# A nanobody interface on ribosomal silencing factor RsfS

The binder covers a surface of RsfS from Bacteroidota where β-strands meet loops and a helix, and hydrophobic side chains lie among charged ones. All structures and binding effects described here, however plausible, are computed rather than measured.

Target sequence: MQEQSLLEAVIKGLQDKKASHINQLDLRELEHRIADYFIIAEAESKIQVRAIAQGVEDFALRMSKEKPYRTEGFENAEWIIVDFINIVVHIFQREARMHYQLEQLWGDAISTPIPD

Starting nanobody: QVQLVESGGGSVQAGGSLRLSCAASGNISSILTMGWFRQGPGKEREGVASIITSDGSTYYTDSVKGRFTISQDNAKNTIYLQMNSLKPEDTAMYFCAGTGRYAGRLIFPPFYEYWGRGTQVTVSS

Predicted starting complex, target first:
Amino acid sequence: MQEQSLLEAVIKGLQDKKASHINQLDLRELEHRIADYFIIAEAESKIQVRAIAQGVEDFALRMSKEKPYRTEGFENAEWIIVDFINIVVHIFQREARMHYQLEQLWGDAISTPIPD
Amino acid sequence: QVQLVESGGGSVQAGGSLRLSCAASGNISSILTMGWFRQGPGKEREGVASIITSDGSTYYTDSVKGRFTISQDNAKNTIYLQMNSLKPEDTAMYFCAGTGRYAGRLIFPPFYEYWGRGTQVTVSS
Repeated sequence: MQEQSLLEAVIKGLQDKKASHINQLDLRELEHRIADYFIIAEAESKIQVRAIAQGVEDFALRMSKEKPYRTEGFENAEWIIVDFINIVVHIFQREARMHYQLEQLWGDAISTPIPD
Repeated sequence: QVQLVESGGGSVQAGGSLRLSCAASGNISSILTMGWFRQGPGKEREGVASIITSDGSTYYTDSVKGRFTISQDNAKNTIYLQMNSLKPEDTAMYFCAGTGRYAGRLIFPPFYEYWGRGTQVTVSS
């Protein structure tokens, strides 16, 4: 299983592209979970959000040989989802992150802030 | 390939009740989660409730907890939203949505692939 390798690649892709406020939610203990992990980050502009999403995909491919199952919201770029099935990456424009408060919905998950 | 059709909308006085229905057709065996969304005038579409089709587990946004109930009848490929103690702020176009990818507490539109056209609910004071 290469889940840990993919998790490391995703985080490095976010850090390389200067995503802000990277937070890991561990969902594995939740009864009704979507994935094993959510990785959530933000940037100030749509251009930055798109660049971060591309960087995550590039790092996942180079470091763990994984391609996303699906990428959603790339055109609008207020909230891009890069879905690797067991790891789902959420990249927000800062204003959208504050509006949706995605992490509050999974407030019972184990939250681990990751250094920028 | 999946069609969702809402019904049951209408006008009601505050304090009243309505029951919405959403009939699913097409390649519905792949749907893992269904949900209800609403969009009020000048507002963004927001999640209301979701249900995991395999075991009936539900999730609700805080503004409707205790007042609204999502349920399903898998024999009819239909979900329902029972709305009690309605308030003027519940006035919105209500949309049914479904996803074949995610099973969970899903109240945000980007998780959903399939959408109905909506049914209007109007609550007068």

Numbering is sequential along each chain rather than by an antibody scheme. Substituted residues belong to the binder, and the partners they contact belong to the target. Each variant is compared with its parent, the best design so far.

## CDR3 against the strands and helix

The first variant combines Tyr102Ile and Phe111Trp. Tyr102 lies against target Ile34 and hydrogen-bonds to Asp83, while Phe111 contacts Trp79, Ile81, His90, Leu102 and Trp106. Computationally, it binds comparably to the parent, which is retained. Ile102 only grazes the target, and Trp111 moves to Ile34, Ile81 and Val88, with a backbone hydrogen bond to Arg70. Gains and losses may cancel.

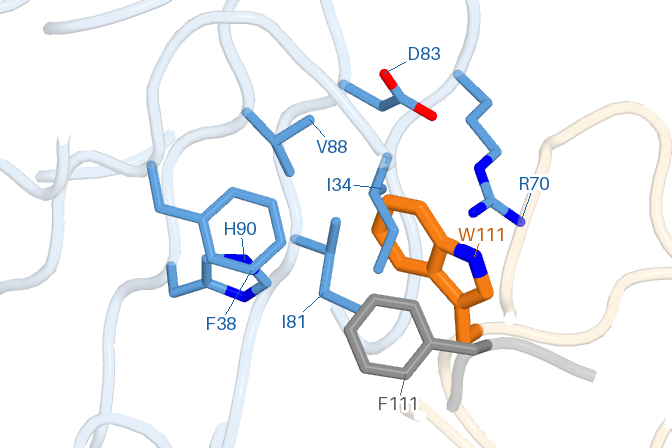
Phe111Trp near Ile34, Arg70 and Ile81, with the old side chain gray, the new one orange and target residues blue. Throughout, dashed lines are the polar contacts of just the one model drawn; the description keeps to bonds found in a majority of the models.

Thr99Val, Leu106Phe and Phe108Ala follow. Thr99 has no steady partner, Leu106 touches target Ile34, and Phe108 rests on Trp79, Tyr100, Leu102 and Leu105. The predicted interface binds far worse, and no reliable pose emerges. Removing the ring at 108 plausibly strips away hydrophobic contact, although that change is not isolated.

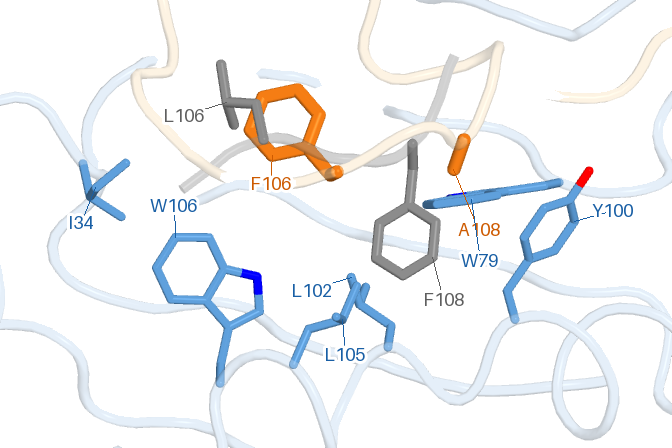
Phe108Ala and Leu106Phe with target Ile34, Trp79 and Tyr100.

Thr99Val, at that same noncontacting position, is next paired with Phe111Trp in the hydrophobic patch. The pair is predicted to be about binding-neutral, so the parent stays. Val99 remains unengaged, Trp111 meets target Ile34, Phe38 and His90, and binder Phe108 loses target Leu105. The larger ring seems to trade contacts without net benefit.

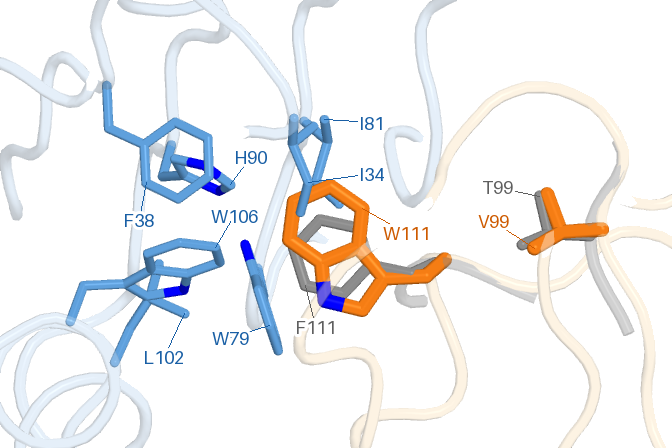
Phe111Trp and Thr99Val with target Ile34, Phe38 and His90.

Arg101Gly and Arg105Ile accompany Phe111Tyr. Arg101 forms a salt bridge with target Asp83, Arg105 forms one with Asp108, and Phe111 occupies the hydrophobic patch. The modelled grip is far looser than before, with no dependable placement. Losing both salt bridges could explain this, as could burying a hydroxyl.

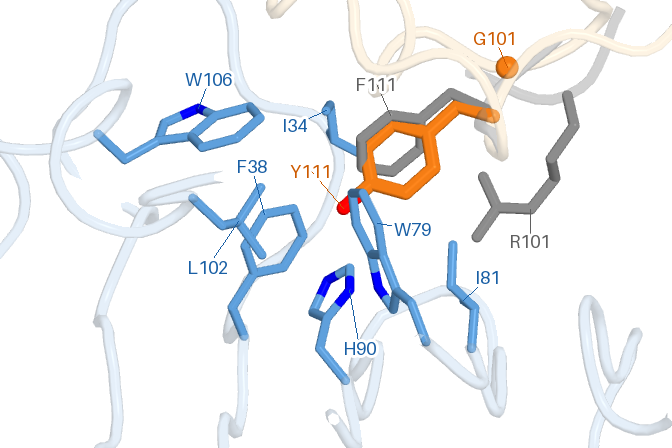
Phe111Tyr and Arg101Gly overlaid on the parent's pose, near target Trp79, Ile81 and His90.

Leu106Phe is now combined with Phe111Trp, enlarging both the residue on target Ile34 and the ring beside Trp79. Per the model, this probably boosts affinity, and the variant becomes the parent. The pose shifts: Phe106 reaches target Ile34, Trp79, His90, Leu102 and Trp106, while Trp111 covers Ile34, Arg70, Ile81, Asp83 and Val88. Binder Tyr102 loses its Asp83 hydrogen bond. The rings appear complementary, with Phe106 filling much of the site that residue 111 vacates.

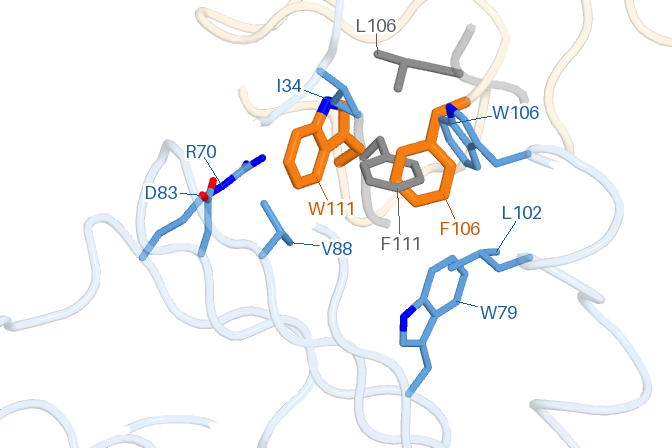
Phe111Trp and Leu106Phe with target Ile34, Trp79, Val88 and Trp106.

Phe106Leu reverses one of those changes, while Glu113His replaces a salt-bridge partner of target Arg70. Computationally, this binder compares unfavorably with the parent. Leu106 keeps hydrophobic contacts but misses target Trp79 and His90, and His113 finds no steady partner. Either loss may contribute.

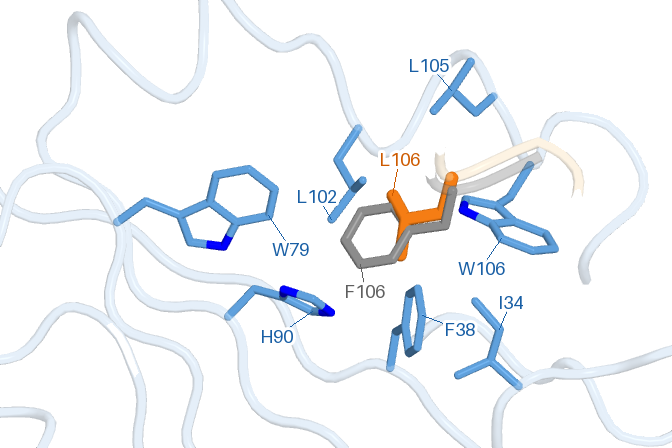
Phe106Leu near target Ile34, Trp79 and His90.

## CDR2, CDR3 and the polar rim

Tyr59His and Thr99Asn alter residues that brush target His32 and Arg70, respectively, and Glu113Ile changes the carboxylate paired with Arg70. The interface is predicted to bind far worse, without a settled pose. Loss of the charge pair is one candidate cause.

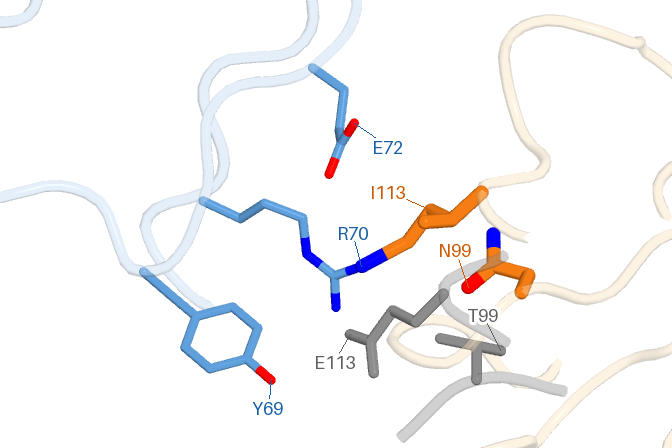
Glu113Ile and Thr99Asn near target Tyr69, Arg70 and Glu72.

Ile52Phe, Asp55Tyr and Tyr102Gly all border target His32, which Ile52 leans on, Asp55 hydrogen-bonds to and Tyr102 skims. In the model, they strongly disfavor binding and leave the placement uncertain. Two added rings may crowd the histidine, and glycine may loosen CDR3.

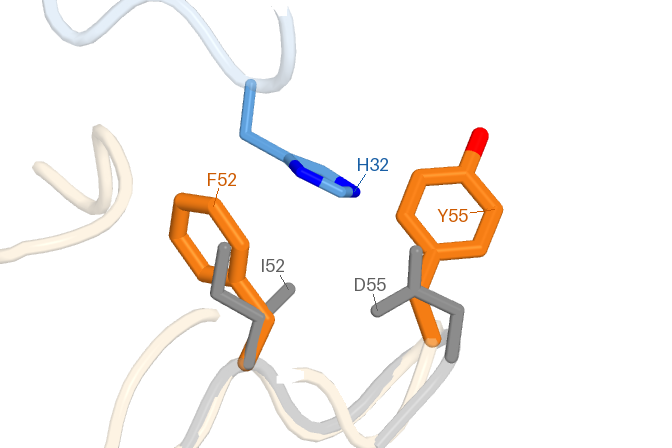
Asp55Tyr and Ile52Phe overlaid on the parent's pose beside target His32.

The next variant carries Ile52Asn, Arg101Ile and Phe108Tyr. Ile52 touches target His32, Arg101 binds Asp83 and the Ile85 backbone, and Phe108 lies on Trp79, Tyr100 and Leu105. Its computed grip is much looser, and no pose is trustworthy. Isoleucine cannot supply arginine's polar bonds, while the other substitutions add polarity to packing positions.

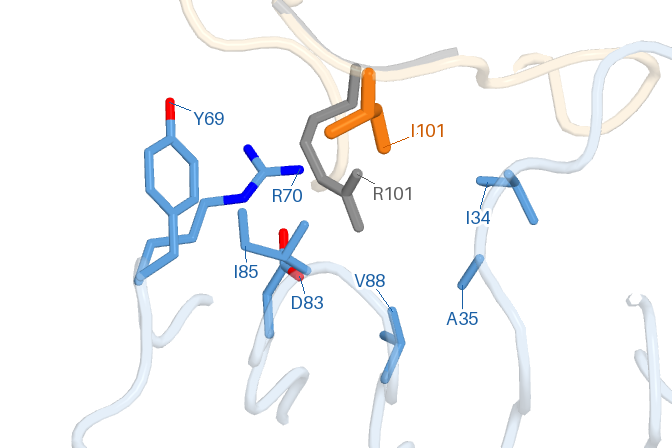
Arg101Ile overlaid on the parent's pose near target Tyr69, Asp83 and Ile85.

Ile52Leu alters the His32 contact again. With it come Arg105Leu, at the residue bonded to target Asp108 and the Leu105 backbone, and Phe106Met in the hydrophobic center. Per the model, affinity probably falls sharply, and no convincing complex forms. The lost charge and the lost flat ring are both plausible causes.

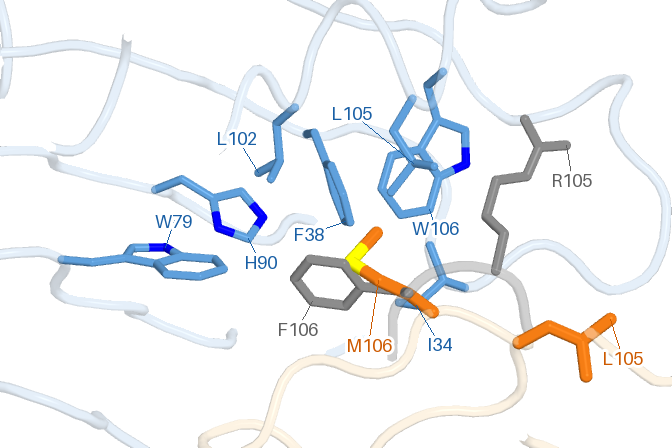
Phe106Met and Arg105Leu overlaid on the parent's pose near target Trp79, Leu105 and Trp106.

## The aromatic center and its edges

Asp55Tyr, Phe106Tyr and Pro110Met change the hydrogen-bond partner of target His32, the central ring and a proline resting on Trp79. Computationally, the variant binds less favorably than the parent. Tyr55 now stacks against His32 without the hydrogen bond, Tyr106 exchanges target His90 for Leu105, and Met110 reaches Trp79, Ile81 and Arg70. Contact remains extensive, so the cost may lie in a buried hydroxyl or a more flexible loop.

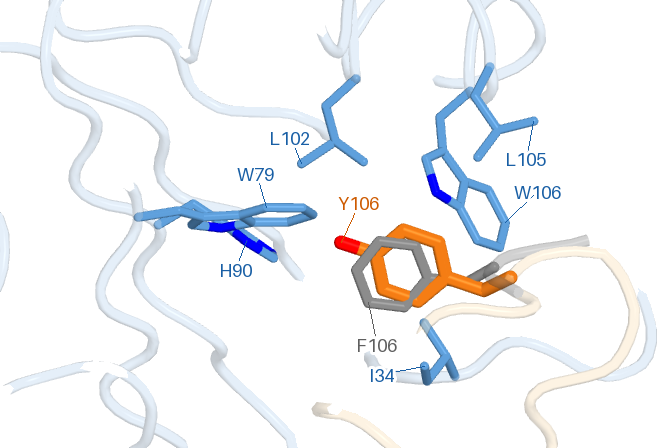
Phe106Tyr with target Trp79, His90 and Leu105.

Tyr59Asn changes a marginal contact with target His32, and Trp111Arg replaces the ring spanning Ile34, Ile81 and Val88. The predicted interface binds much worse and has no reliable geometry. A positive charge probably suits this nonpolar patch poorly, especially beside target Arg70.

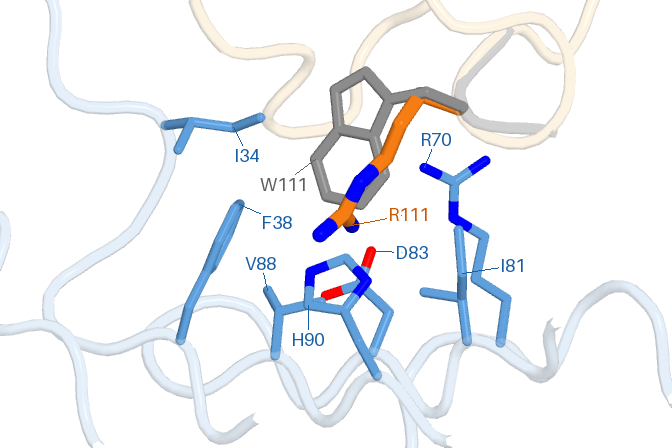
Trp111Arg overlaid on the parent's pose near target Arg70, Ile81 and Val88.

Thr99Asp and Glu113Met relocate an acid near target Arg70, which Thr99 grazes and Glu113 pairs with. Tyr102Trp enlarges a light contact with target residues 32–34. Together they are predicted to disfavor binding strongly. Asp99 takes over the salt bridge, Met113 lies against Arg70, and Trp102 settles on Ile34, Phe38 and Val88. Binder Phe106 and Trp111 both lose Ile34, suggesting that the new contacts disrupt the central packing.

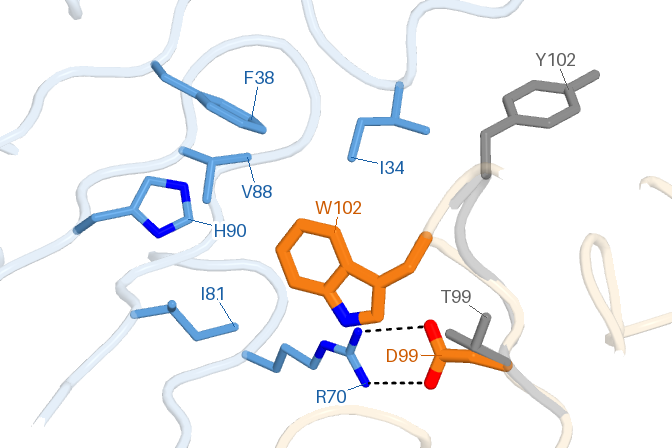
Tyr102Trp and Thr99Asp near target Ile34, Arg70 and Val88, with the parent overlaid on the new pose.

Tyr102Trp recurs with Ser57Thr and Gly100Asn. Tyr102 and Ser57 only skim the target's His32 loop, and Gly100 has no steady partner. The modelled grip is tighter than before, and this variant becomes the parent. Trp102 now rests on target Arg33 and Ile34, Asn100 brushes Tyr69, and Thr57 makes no lasting contact. Binder Glu44 gains a hydrogen bond to target Tyr100. Added peripheral contact may help, but no single substitution can be credited.

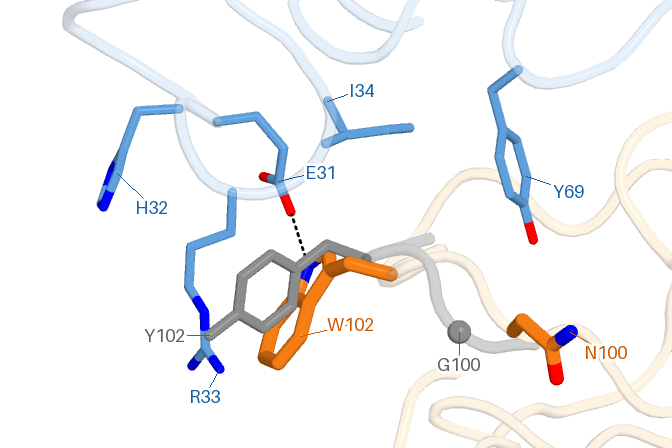
Tyr102Trp and Gly100Asn near target Arg33, Ile34 and Tyr69.

Arg101Gly, Trp102Tyr and Pro110Tyr come next. Arg101 bonds to target Asp83 and the Ile34 and Ile85 backbones, Trp102 covers Arg33 and Ile34, and Pro110 meets Trp79 and Ile81. Per the model, affinity probably drops steeply, leaving no credible pose. Earlier parents accommodate Tyr102, so suspicion falls on the lost arginine or proline.

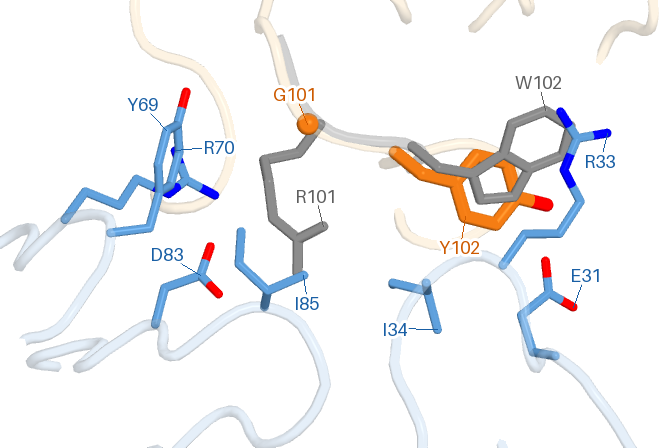
Arg101Gly and Trp102Tyr overlaid on the parent's pose near target Ile34, Asp83 and Ile85.

Trp102Ile changes the ring on target Arg33 and Ile34, while Thr33Ser in CDR1 and Ile107Leu alter residues without steady contacts. Computationally, this binder compares favorably with the parent and replaces it. Ile102 touches the loop only lightly, and Ser33 and Leu107 remain unengaged. Binder Ile52, Asp55 and Thr57 gain contacts with target His32, although the Glu44 hydrogen bond disappears. The smaller residue at 102 may let CDR2 approach, but the contacts do not establish this.

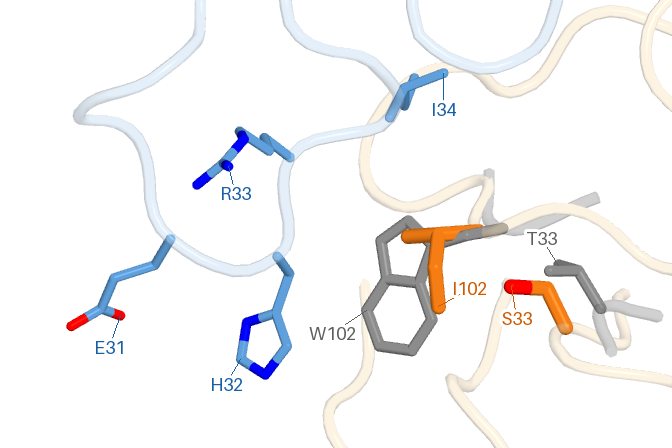
Trp102Ile and Thr33Ser near target His32, Arg33 and Ile34.

## The interface as a whole

That last variant is the best overall and is predicted to bind far better than the start, with a confidently modelled interface. It carries Thr33Ser, Ser57Thr, Gly100Asn, Tyr102Ile, Leu106Phe, Ile107Leu and Phe111Trp.

Final nanobody: QVQLVESGGGSVQAGGSLRLSCAASGNISSILSMGWFRQGPGKEREGVASIITSDGTTYYTDSVKGRFTISQDNAKNTIYLQMNSLKPEDTAMYFCAGTNRIAGRFLFPPWYEYWGRGTQVTVSS

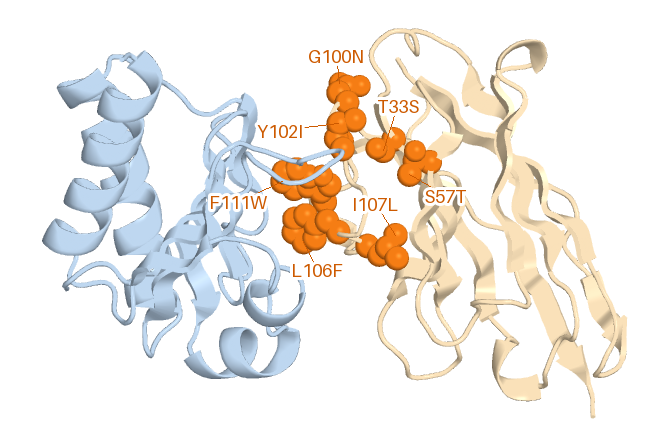
The final complex, with the target pale blue, the binder pale orange and side chains differing from the start as orange spheres.

The predictions favor an aromatic CDR3 center: binder Phe106 and Trp111 together over target Ile34 and the strands, with Phe108 against target Trp79, Tyr100 and Leu105. Around it they favor binder Arg101 and Arg105 paired with target Asp83 and Asp108, and Glu113 beside Arg70. In the final model, binder Asn100 and Glu113 hydrogen-bond to target Tyr69, while Ile52, Asp55 and Thr57 engage His32. Binder position 102 accepts aromatic or aliphatic side chains, depending on its surroundings.

The changes to avoid are removing those charges, shrinking the central rings or adding hydroxyls or charge to them, replacing Pro110, and crowding target His32. Each appears only alongside other substitutions, so its individual cost remains an inference.